Designing a minibinder against a SnoaL-like protein

How can a helix grip a surface that offers so few side chains to hold? This site on a SnoaL-like domain-containing protein from saccharomyceta is rich in glycines, which leave backbone exposed beside a patch of aromatic and aliphatic groups. A binder must satisfy polar backbone atoms and cover oily surface at once.

Target sequence: MDENGFVKDATEYRDVQNAFKFLHMPPTKYHNPELVKEEQEVMDQLYRGWLHYWNHESRADFANGMNGARRFYDFDDMLSYDMFGNTIRGGFKGHFDGIFPYWNDGYMEYKDIEITALSKEYAFSTMIQHTWGTAGGVPFDTAFRRTGIARKNEKGEWKWIHEHLSFPTDMKTQKADFTASLDPLKAMKLA

Starting binder sequence: SREEFRDARNAARSARSFLRFLIRQLERAERDNDDLDEETRRAIRDRIRKFKKLLAKLEAFLR

Computed backbone of the complex, before any changes:
Amino acid sequence: MDENGFVKDATEYRDVQNAFKFLHMPPTKYHNPELVKEEQEVMDQLYRGWLHYWNHESRADFANGMNGARRFYDFDDMLSYDMFGNTIRGGFKGHFDGIFPYWNDGYMEYKDIEITALSKEYAFSTMIQHTWGTAGGVPFDTAFRRTGIARKNEKGEWKWIHEHLSFPTDMKTQKADFTASLDPLKAMKLA
Amino acid sequence: SREEFRDARNAARSARSFLRFLIRQLERAERDNDDLDEETRRAIRDRIRKFKKLLAKLEAFLR
Repeated sequence: MDENGFVKDATEYRDVQNAFKFLHMPPTKYHNPELVKEEQEVMDQLYRGWLHYWNHESRADFANGMNGARRFYDFDDMLSYDMFGNTIRGGFKGHFDGIFPYWNDGYMEYKDIEITALSKEYAFSTMIQHTWGTAGGVPFDTAFRRTGIARKNEKGEWKWIHEHLSFPTDMKTQKADFTASLDPLKAMKLA
Repeated sequence: SREEFRDARNAARSARSFLRFLIRQLERAERDNDDLDEETRRAIRDRIRKFKKLLAKLEAFLR
């Protein structure tokens, strides 16, 4: 874990309860002890899997709609509020085909991941995701708040059915702050 | 098919928003960096022109 609480390697997220110790705020009191297994499954199958796919496998899929992302997303019916201001319902091959051919490289890391299972089949999660790299020949560096809703299908596979990605708004300038989520307390100073 | 049409429409909408983002980043790089040599400035302007041309085609398709 770096000095800002970011983790590039998912080994620190092997144990979901251990990840809660790295939150900048106490975890919610609503974690159900009977659903810790489900929270661990979401950590393993979605967040560790997504981090590994993005950092090590995704480049082979940039020209093919991020096809490997089907392991993590319900491409046919997921609702996404993405980092570029799109609202997309299903049709994710097309959505990704519109973006990733322009992507040269990219890297991802997380902090403040908390997973809360609501039942054996539904969980939600919150985190800061830092995404940076080069696209269109220019460097970019962004961090955003991410909320994810995941559903476990009949095969026992967890997939996102909703995501909401957002940049904090600087209330003084009334403009998006693409880096404020690197320091969540900075984005929350007015509270 | 209905799915192929949705994919094509999503691709155009998503490319439009992403090209707008890339154009903005290129414009900032040129505006905010006084030390760029002429070759680099020309390369940035060429990329902006290429992306604006693509963006215009996407906007026409989406009308």

All structures and binding outcomes here are computed predictions, with no measured affinities behind them. The binder has 63 residues and meets the target mainly through its first helix, with a smaller contribution from its second. Every swap is in the binder, and higher residue numbers belong to the target. Each round is compared with the running best, initially the starting design.

Round 1. Problem: D7 and A11 both touch and hydrogen-bond to target G94, while F18 nestles among target F84, I99, Y102, W103 and A135. What do D7E, A11G and F18H do together? Solution: The variant is a far poorer predicted binder. E7 keeps its hydrogen bond and adds G91, but G11 only grazes the target. H18 hydrogen-bonds to W103 while losing Y102 and A135. A polar ring in an oily pocket and a helix-loosening glycine are both plausible costs.

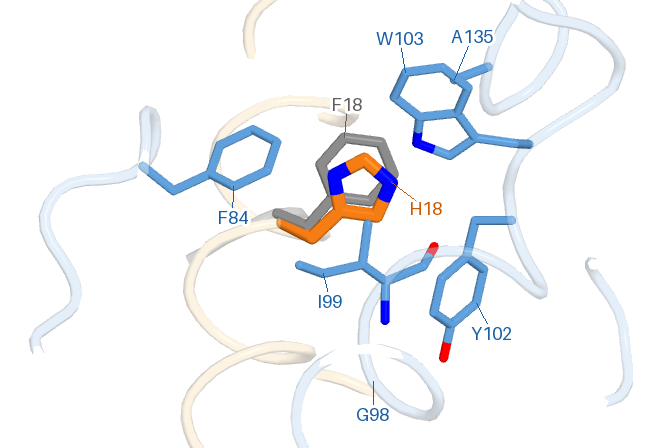
F18H beside target F84, I99, Y102, W103 and A135, with the old side chain gray, the new one orange and target residues blue. Only one of the repeated predictions is pictured each time, with dashes for its possible hydrogen bonds; the text follows the consensus of the predictions, so the two can differ.

Round 2. Problem: D7 bonds to the backbone of target G94, E30 has no steady target contact, and F51, on the second helix, rests on target G136. How do D7E, E30L and F51L fare? Solution: Predicted binding falls below the running best. E7 retains the bond and also reaches G91 and K93, L30 stays out of contact, and L51 merely brushes G136 and V138. Losing the ring may matter, though three simultaneous swaps leave that open.

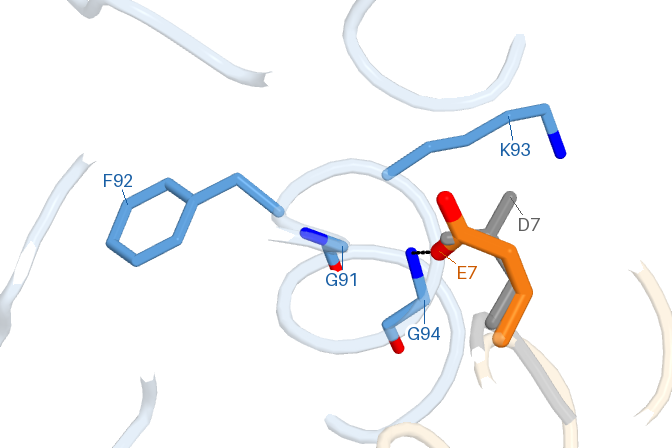
D7E with target G91, F92, K93 and G94.

Round 3. Problem: The ring of F51 lies against target G136. What happens with F51A alone? Solution: The design scores far below the running best. A51 makes no steady target contact, and gains along the first helix evidently do not compensate. Glycine leaves a flat patch of backbone that a ring can cover, and a methyl group is probably too short to reach it.

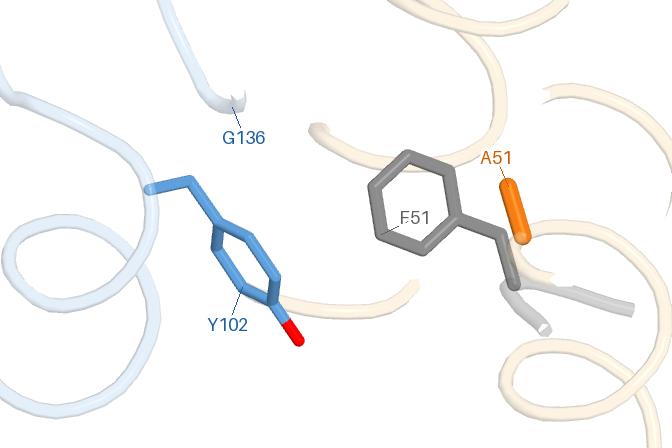
F51A with target Y102 and G136.

Round 4. Problem: F21 contacts target F84 and F140, L22 contacts A135 and G136, and F51 covers G136. What follows from F21Y, L22M and F51V? Solution: Predicted binding drops sharply. Y21 keeps only F140, M22 keeps only G136, and V51 has no lasting contact. All three swaps thin the nonpolar packing, so the loss cannot be assigned to one.

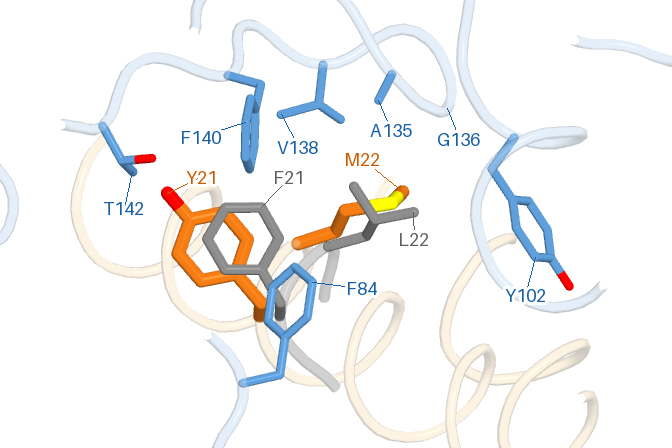
F21Y and L22M near target F84, A135, G136 and F140.

Round 5. Problem: R13 hydrogen-bonds to the backbone of target T87, F18 fills the pocket by I99 and W103, and F51 meets G136. How does a design with R13K, F18R and F51M compare? Solution: It is a much poorer predicted binder, with no reliable bound arrangement from which to read contacts. Putting arginine's charge in the oily pocket is a likely cause, although the other swaps may contribute.

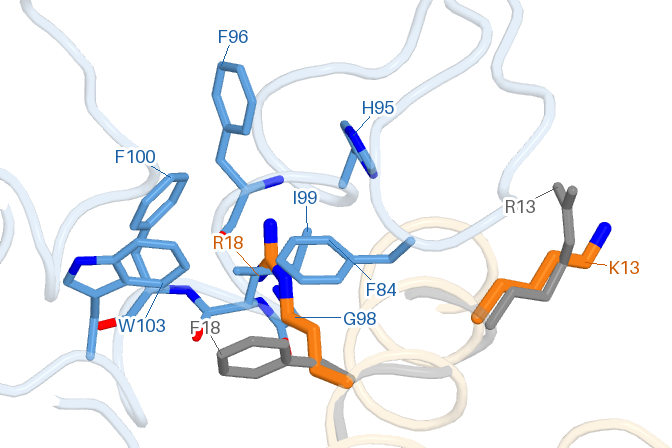
F18R and R13K, laid onto the earlier design's pose, with target F84, H95, I99 and W103.

Round 6. Problem: N10 hydrogen-bonds to the backbone of target G90 and G91, S14 hydrogen-bonds to H95, and L19 leans on Y102. What is the effect of N10W, S14L and L19Q? Solution: The result lands far below the running best, and its placement on the target is uncertain. Tryptophan and leucine may crowd a close-fitting polar stretch, while glutamine offers Y102 a less oily partner.

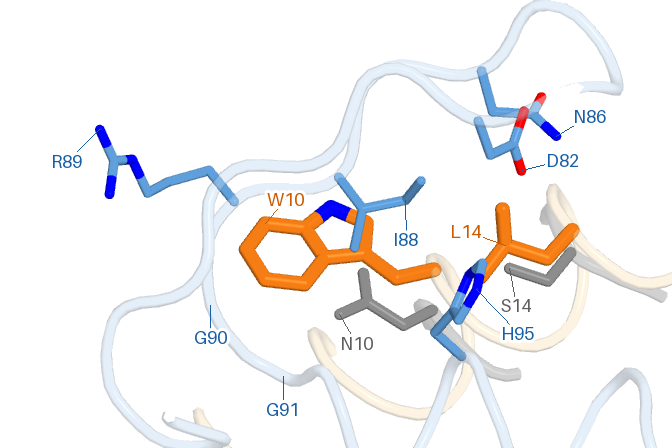
S14L and N10W near target N86, I88, G90, G91 and H95.

Round 7. Problem: S14 sits against target H95 and I99, L22 against A135 and G136, and F51 against G136. Do S14D, L22P and F51Y help or hurt? Solution: They make a far poorer predicted binder that settles into no convincing position. Proline lacks the backbone NH that a helix needs, and aspartate brings charge next to I99. Either could mask whatever Y51 does.

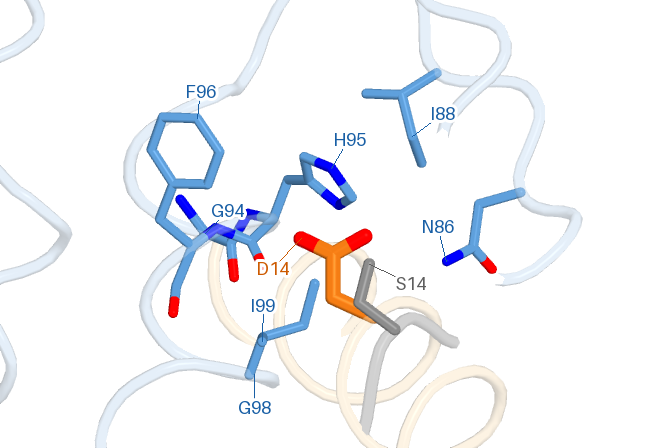
S14D, laid onto the earlier design's pose, with target G94, H95, G98 and I99.

Round 8. Problem: A15 faces target G98, L19 touches Y102, and F21 meets F84 and F140. Where do A15D, L19Q and F21M leave the design? Solution: It scores far below the running best, without a trustworthy model of the complex. Aspartate may fit badly in the narrow space over G98, and the other swaps plausibly weaken packing against the target's rings.

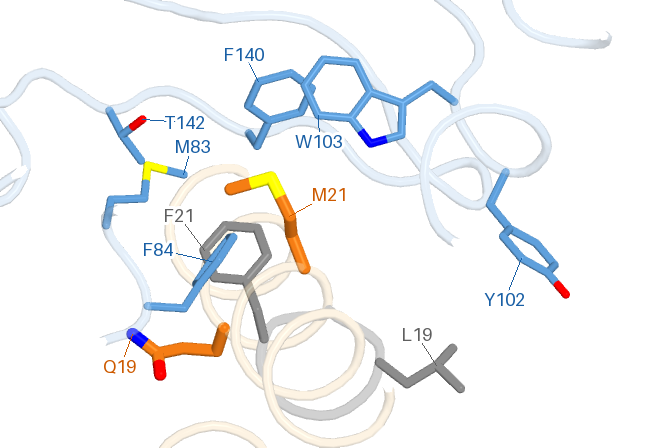
F21M and L19Q with target F84, Y102, W103 and F140.

Round 9. Problem: A11 contacts target G94, L19 contacts Y102, and F51 contacts G136. What comes of A11K, L19M and F51H? Solution: Predicted binding is about level, and the running best stays. K11 loses the backbone hydrogen bond to G94 but touches both G94 and D97, and M19 keeps Y102. H51 rests on G136 and hydrogen-bonds to its backbone. Another flat ring seems acceptable here, though gains and losses could be cancelling.

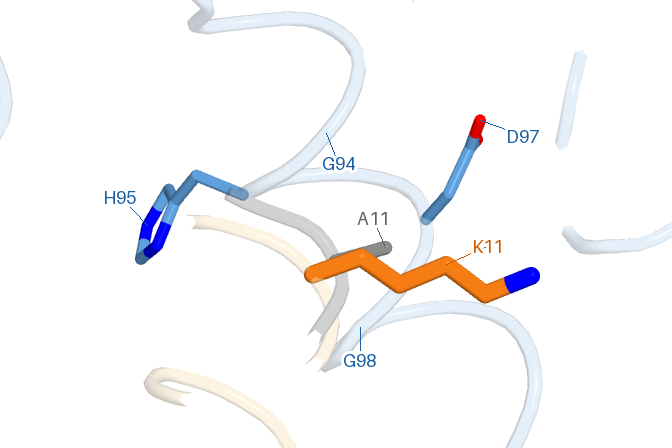
A11K with target G94, H95, D97 and G98.

Round 10. Problem: F51 covers target G136. What does F51L do on its own? Solution: This is a poorer predicted binder. L51 leaves G136 and only skims V138, which binder L22 now also touches. The swap could therefore account for the decline in round 2. Oiliness alone appears insufficient, since branched leucine lacks a ring's reach and flat face.

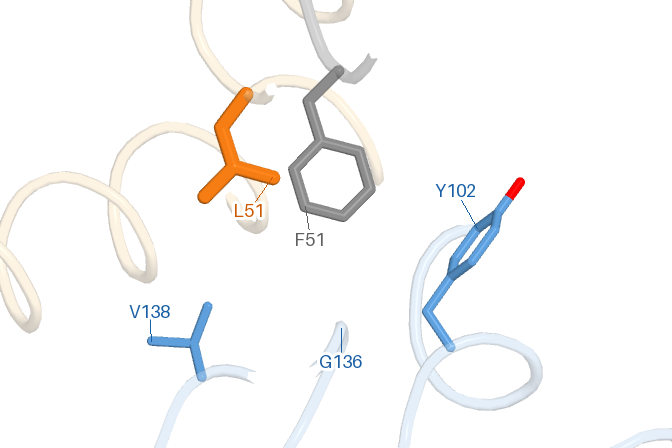
F51L with target Y102, G136 and V138.

Round 11. Problem: N10 touches target I88 and G94 and hydrogen-bonds to the backbone of G90 and G91. How does N10M compare? Solution: The two score about the same, so the swap is not kept. M10 lies against I88, G94 and H95 without those bonds, and binder D7 and A11 lose their bonds to G94. Added nonpolar contact may offset the missing polar ones.

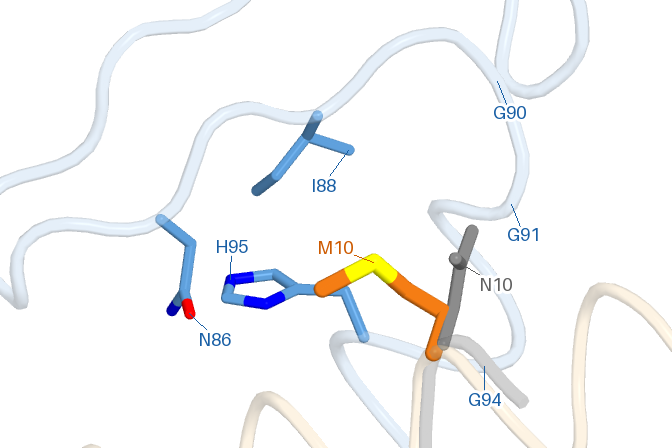
N10M with target I88, G90, G91, G94 and H95.

Round 12. Problem: A11, S14 and A15 line a target helix, touching G94, H95 with I99, and G98, respectively. What results from A11H, S14L and A15D? Solution: Predicted binding is far poorer, and no dependable docked structure emerges. Enlarging three small residues together probably holds the helices apart. S14L and A15D each appeared in an earlier steep decline, but neither is tested alone.

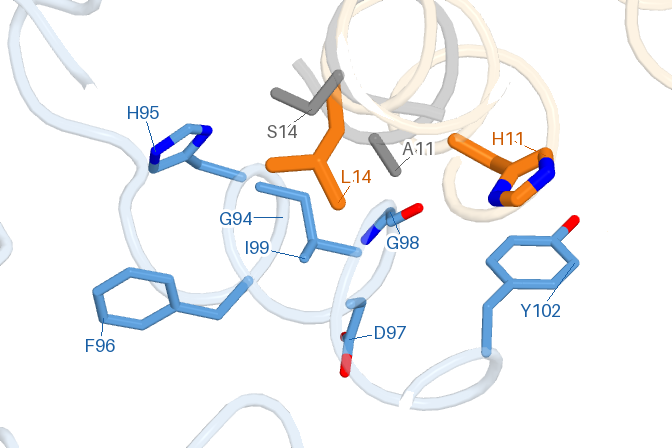
S14L and A11H, laid onto the earlier design's pose, with target G94, H95, D97, G98 and I99.

Round 13. Problem: L19 rests on the ring of target Y102. What is the effect of L19Y? Solution: The variant scores far below the running best. Y19 still touches Y102, and small shifts elsewhere mostly add contacts, so the contacts do not explain the loss. An aromatic neighbour does not guarantee that a ring will suit a position.

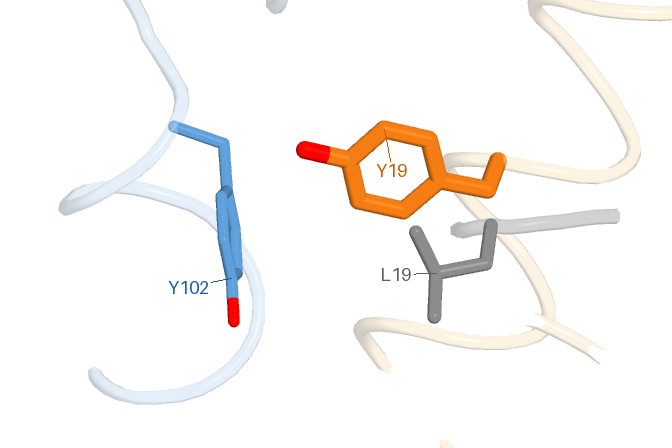
L19Y beside target Y102.

Round 14. Problem: F21 lies against target F84 and F140. How does F21N fare? Solution: It is a much poorer predicted binder. N21 keeps F84 but loses F140, while binder R13 loses its bond to T87 and S14 its contact with I99. A short polar amide probably cannot span the two rings. The tyrosine of round 4 also held only one, suggesting that phenylalanine's particular fit matters.

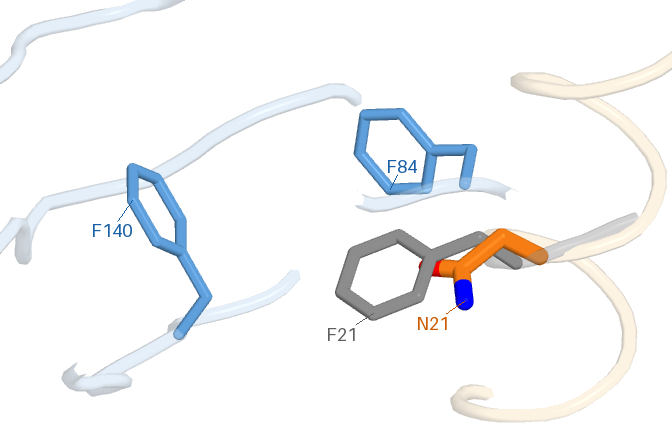
F21N with target F84 and F140.

Round 15. Problem: A11 touches target G94 and shares a backbone hydrogen bond with it. What does A11N change? Solution: Predicted binding hardly moves, and alanine stays. N11 preserves both interactions and reaches D97, while binder R6 slips away from G91. This position apparently has room for a modest polar side chain.

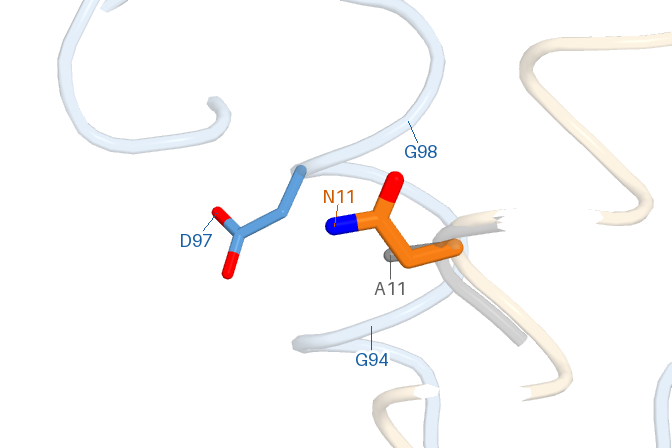
A11N with target G94, D97 and G98.

Round 16. Problem: The only steady target partner of F51 is G136. What happens with F51Y alone? Solution: The variant is a better predicted binder and becomes the running best. Y51 keeps G136 and also meets Y102. Tyrosine preserves the flat ring, and its extra reach likely lets it bridge the target's loop and helix. The collapse in round 7 thus probably came from the accompanying swaps.

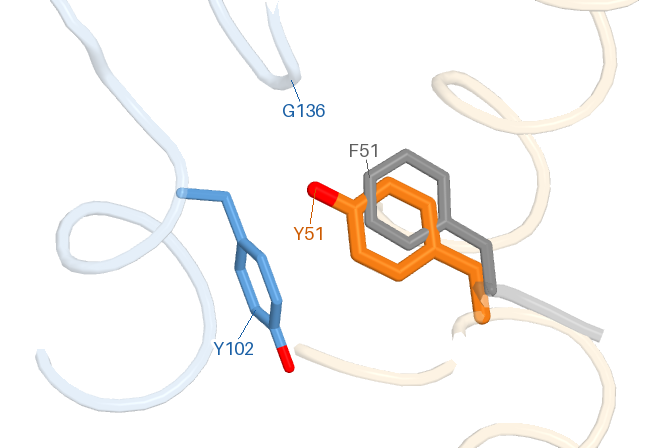
F51Y with target Y102 and G136.

Round 17. Problem: In the running best, D7 and A11 hydrogen-bond to target G94, and Y51 spans Y102 and G136. How do D7E, A11S and Y51L perform? Solution: Together they score far below it. E7 touches only G91, S11 preserves alanine's contacts, and L51 scarcely reaches G136 and V138. Binder L22 also loses a contact with Y102. Removing the ring is the leading suspect, given round 10, though the other swaps may add to the cost.

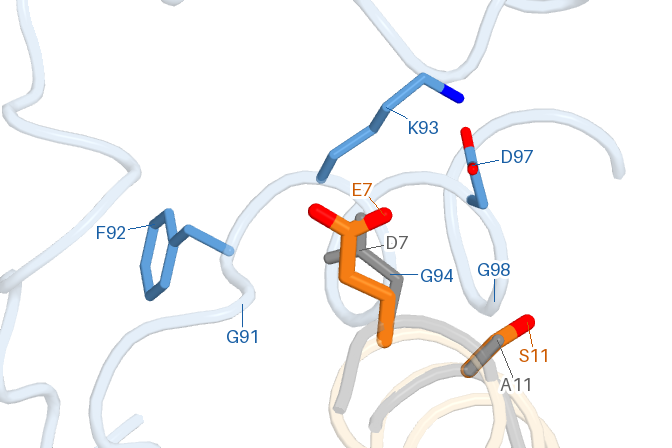
A11S and D7E with target G91, K93, G94 and D97.

Round 18. Problem: With Y51 in place, D7 and A11 engage target G94, while R13 now only brushes N86, T87 and I88. What do D7E, A11T and R13M yield? Solution: They give a better predicted binder, and all three are carried forward. E7 keeps the G94 bond and adds G91. T11 retains the backbone pairing, adds a hydrogen bond to the G94 backbone and touches D97. M13 remains peripheral. A closer fit around G94 may explain the gain, but no swap is isolated, and D7E also appears in poorer designs.

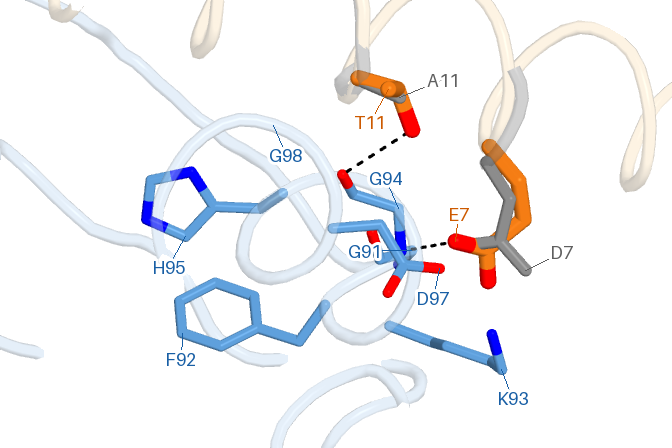
A11T and D7E with target G91, G94, H95, D97 and G98.

The best design overall comes from round 18 and carries D7E, A11T, R13M and F51Y. It is a far better predicted binder than the start, and its interface is modelled with confidence.

Final binder sequence: SREEFREARNTAMSARSFLRFLIRQLERAERDNDDLDEETRRAIRDRIRKYKKLLAKLEAFLR

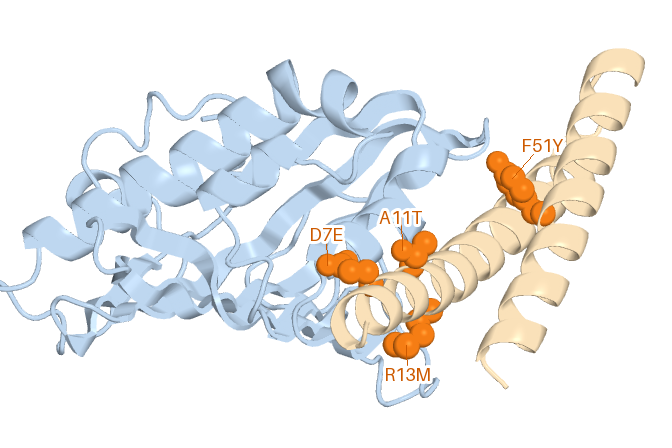
The final complex, with the target pale blue, the binder pale orange and side chains that differ from the start as orange spheres.

What does this target want? The predictions favor a nonpolar core along the binder's first helix: F18 in the pocket of target F84, I99, Y102, W103 and A135, F21 across F84 and F140, and leucines at 19, 22 and 26 against Y102 and the stretch from A135 to V138. At binder position 51 they favor a flat ring over G136, with tyrosine the best tried. Single swaps support the choices at 19, 21 and 51, while the case for the others rests on contacts or combined swaps.

Along the glycine-rich stretch, the predictions favor a close fit with hydrogen bonds: E7 and T11 at target G94, small S14 at H95, A15 over G98, and S17 bonded to N86. Position 10 accepts asparagine or methionine, and position 11 allows some variety. They disfavor alanine or leucine at 51, tyrosine at 19 and asparagine at 21. With less certainty, they also argue against polar or charged groups at 18, bulk or charge at 14 and 15, and proline within the first helix.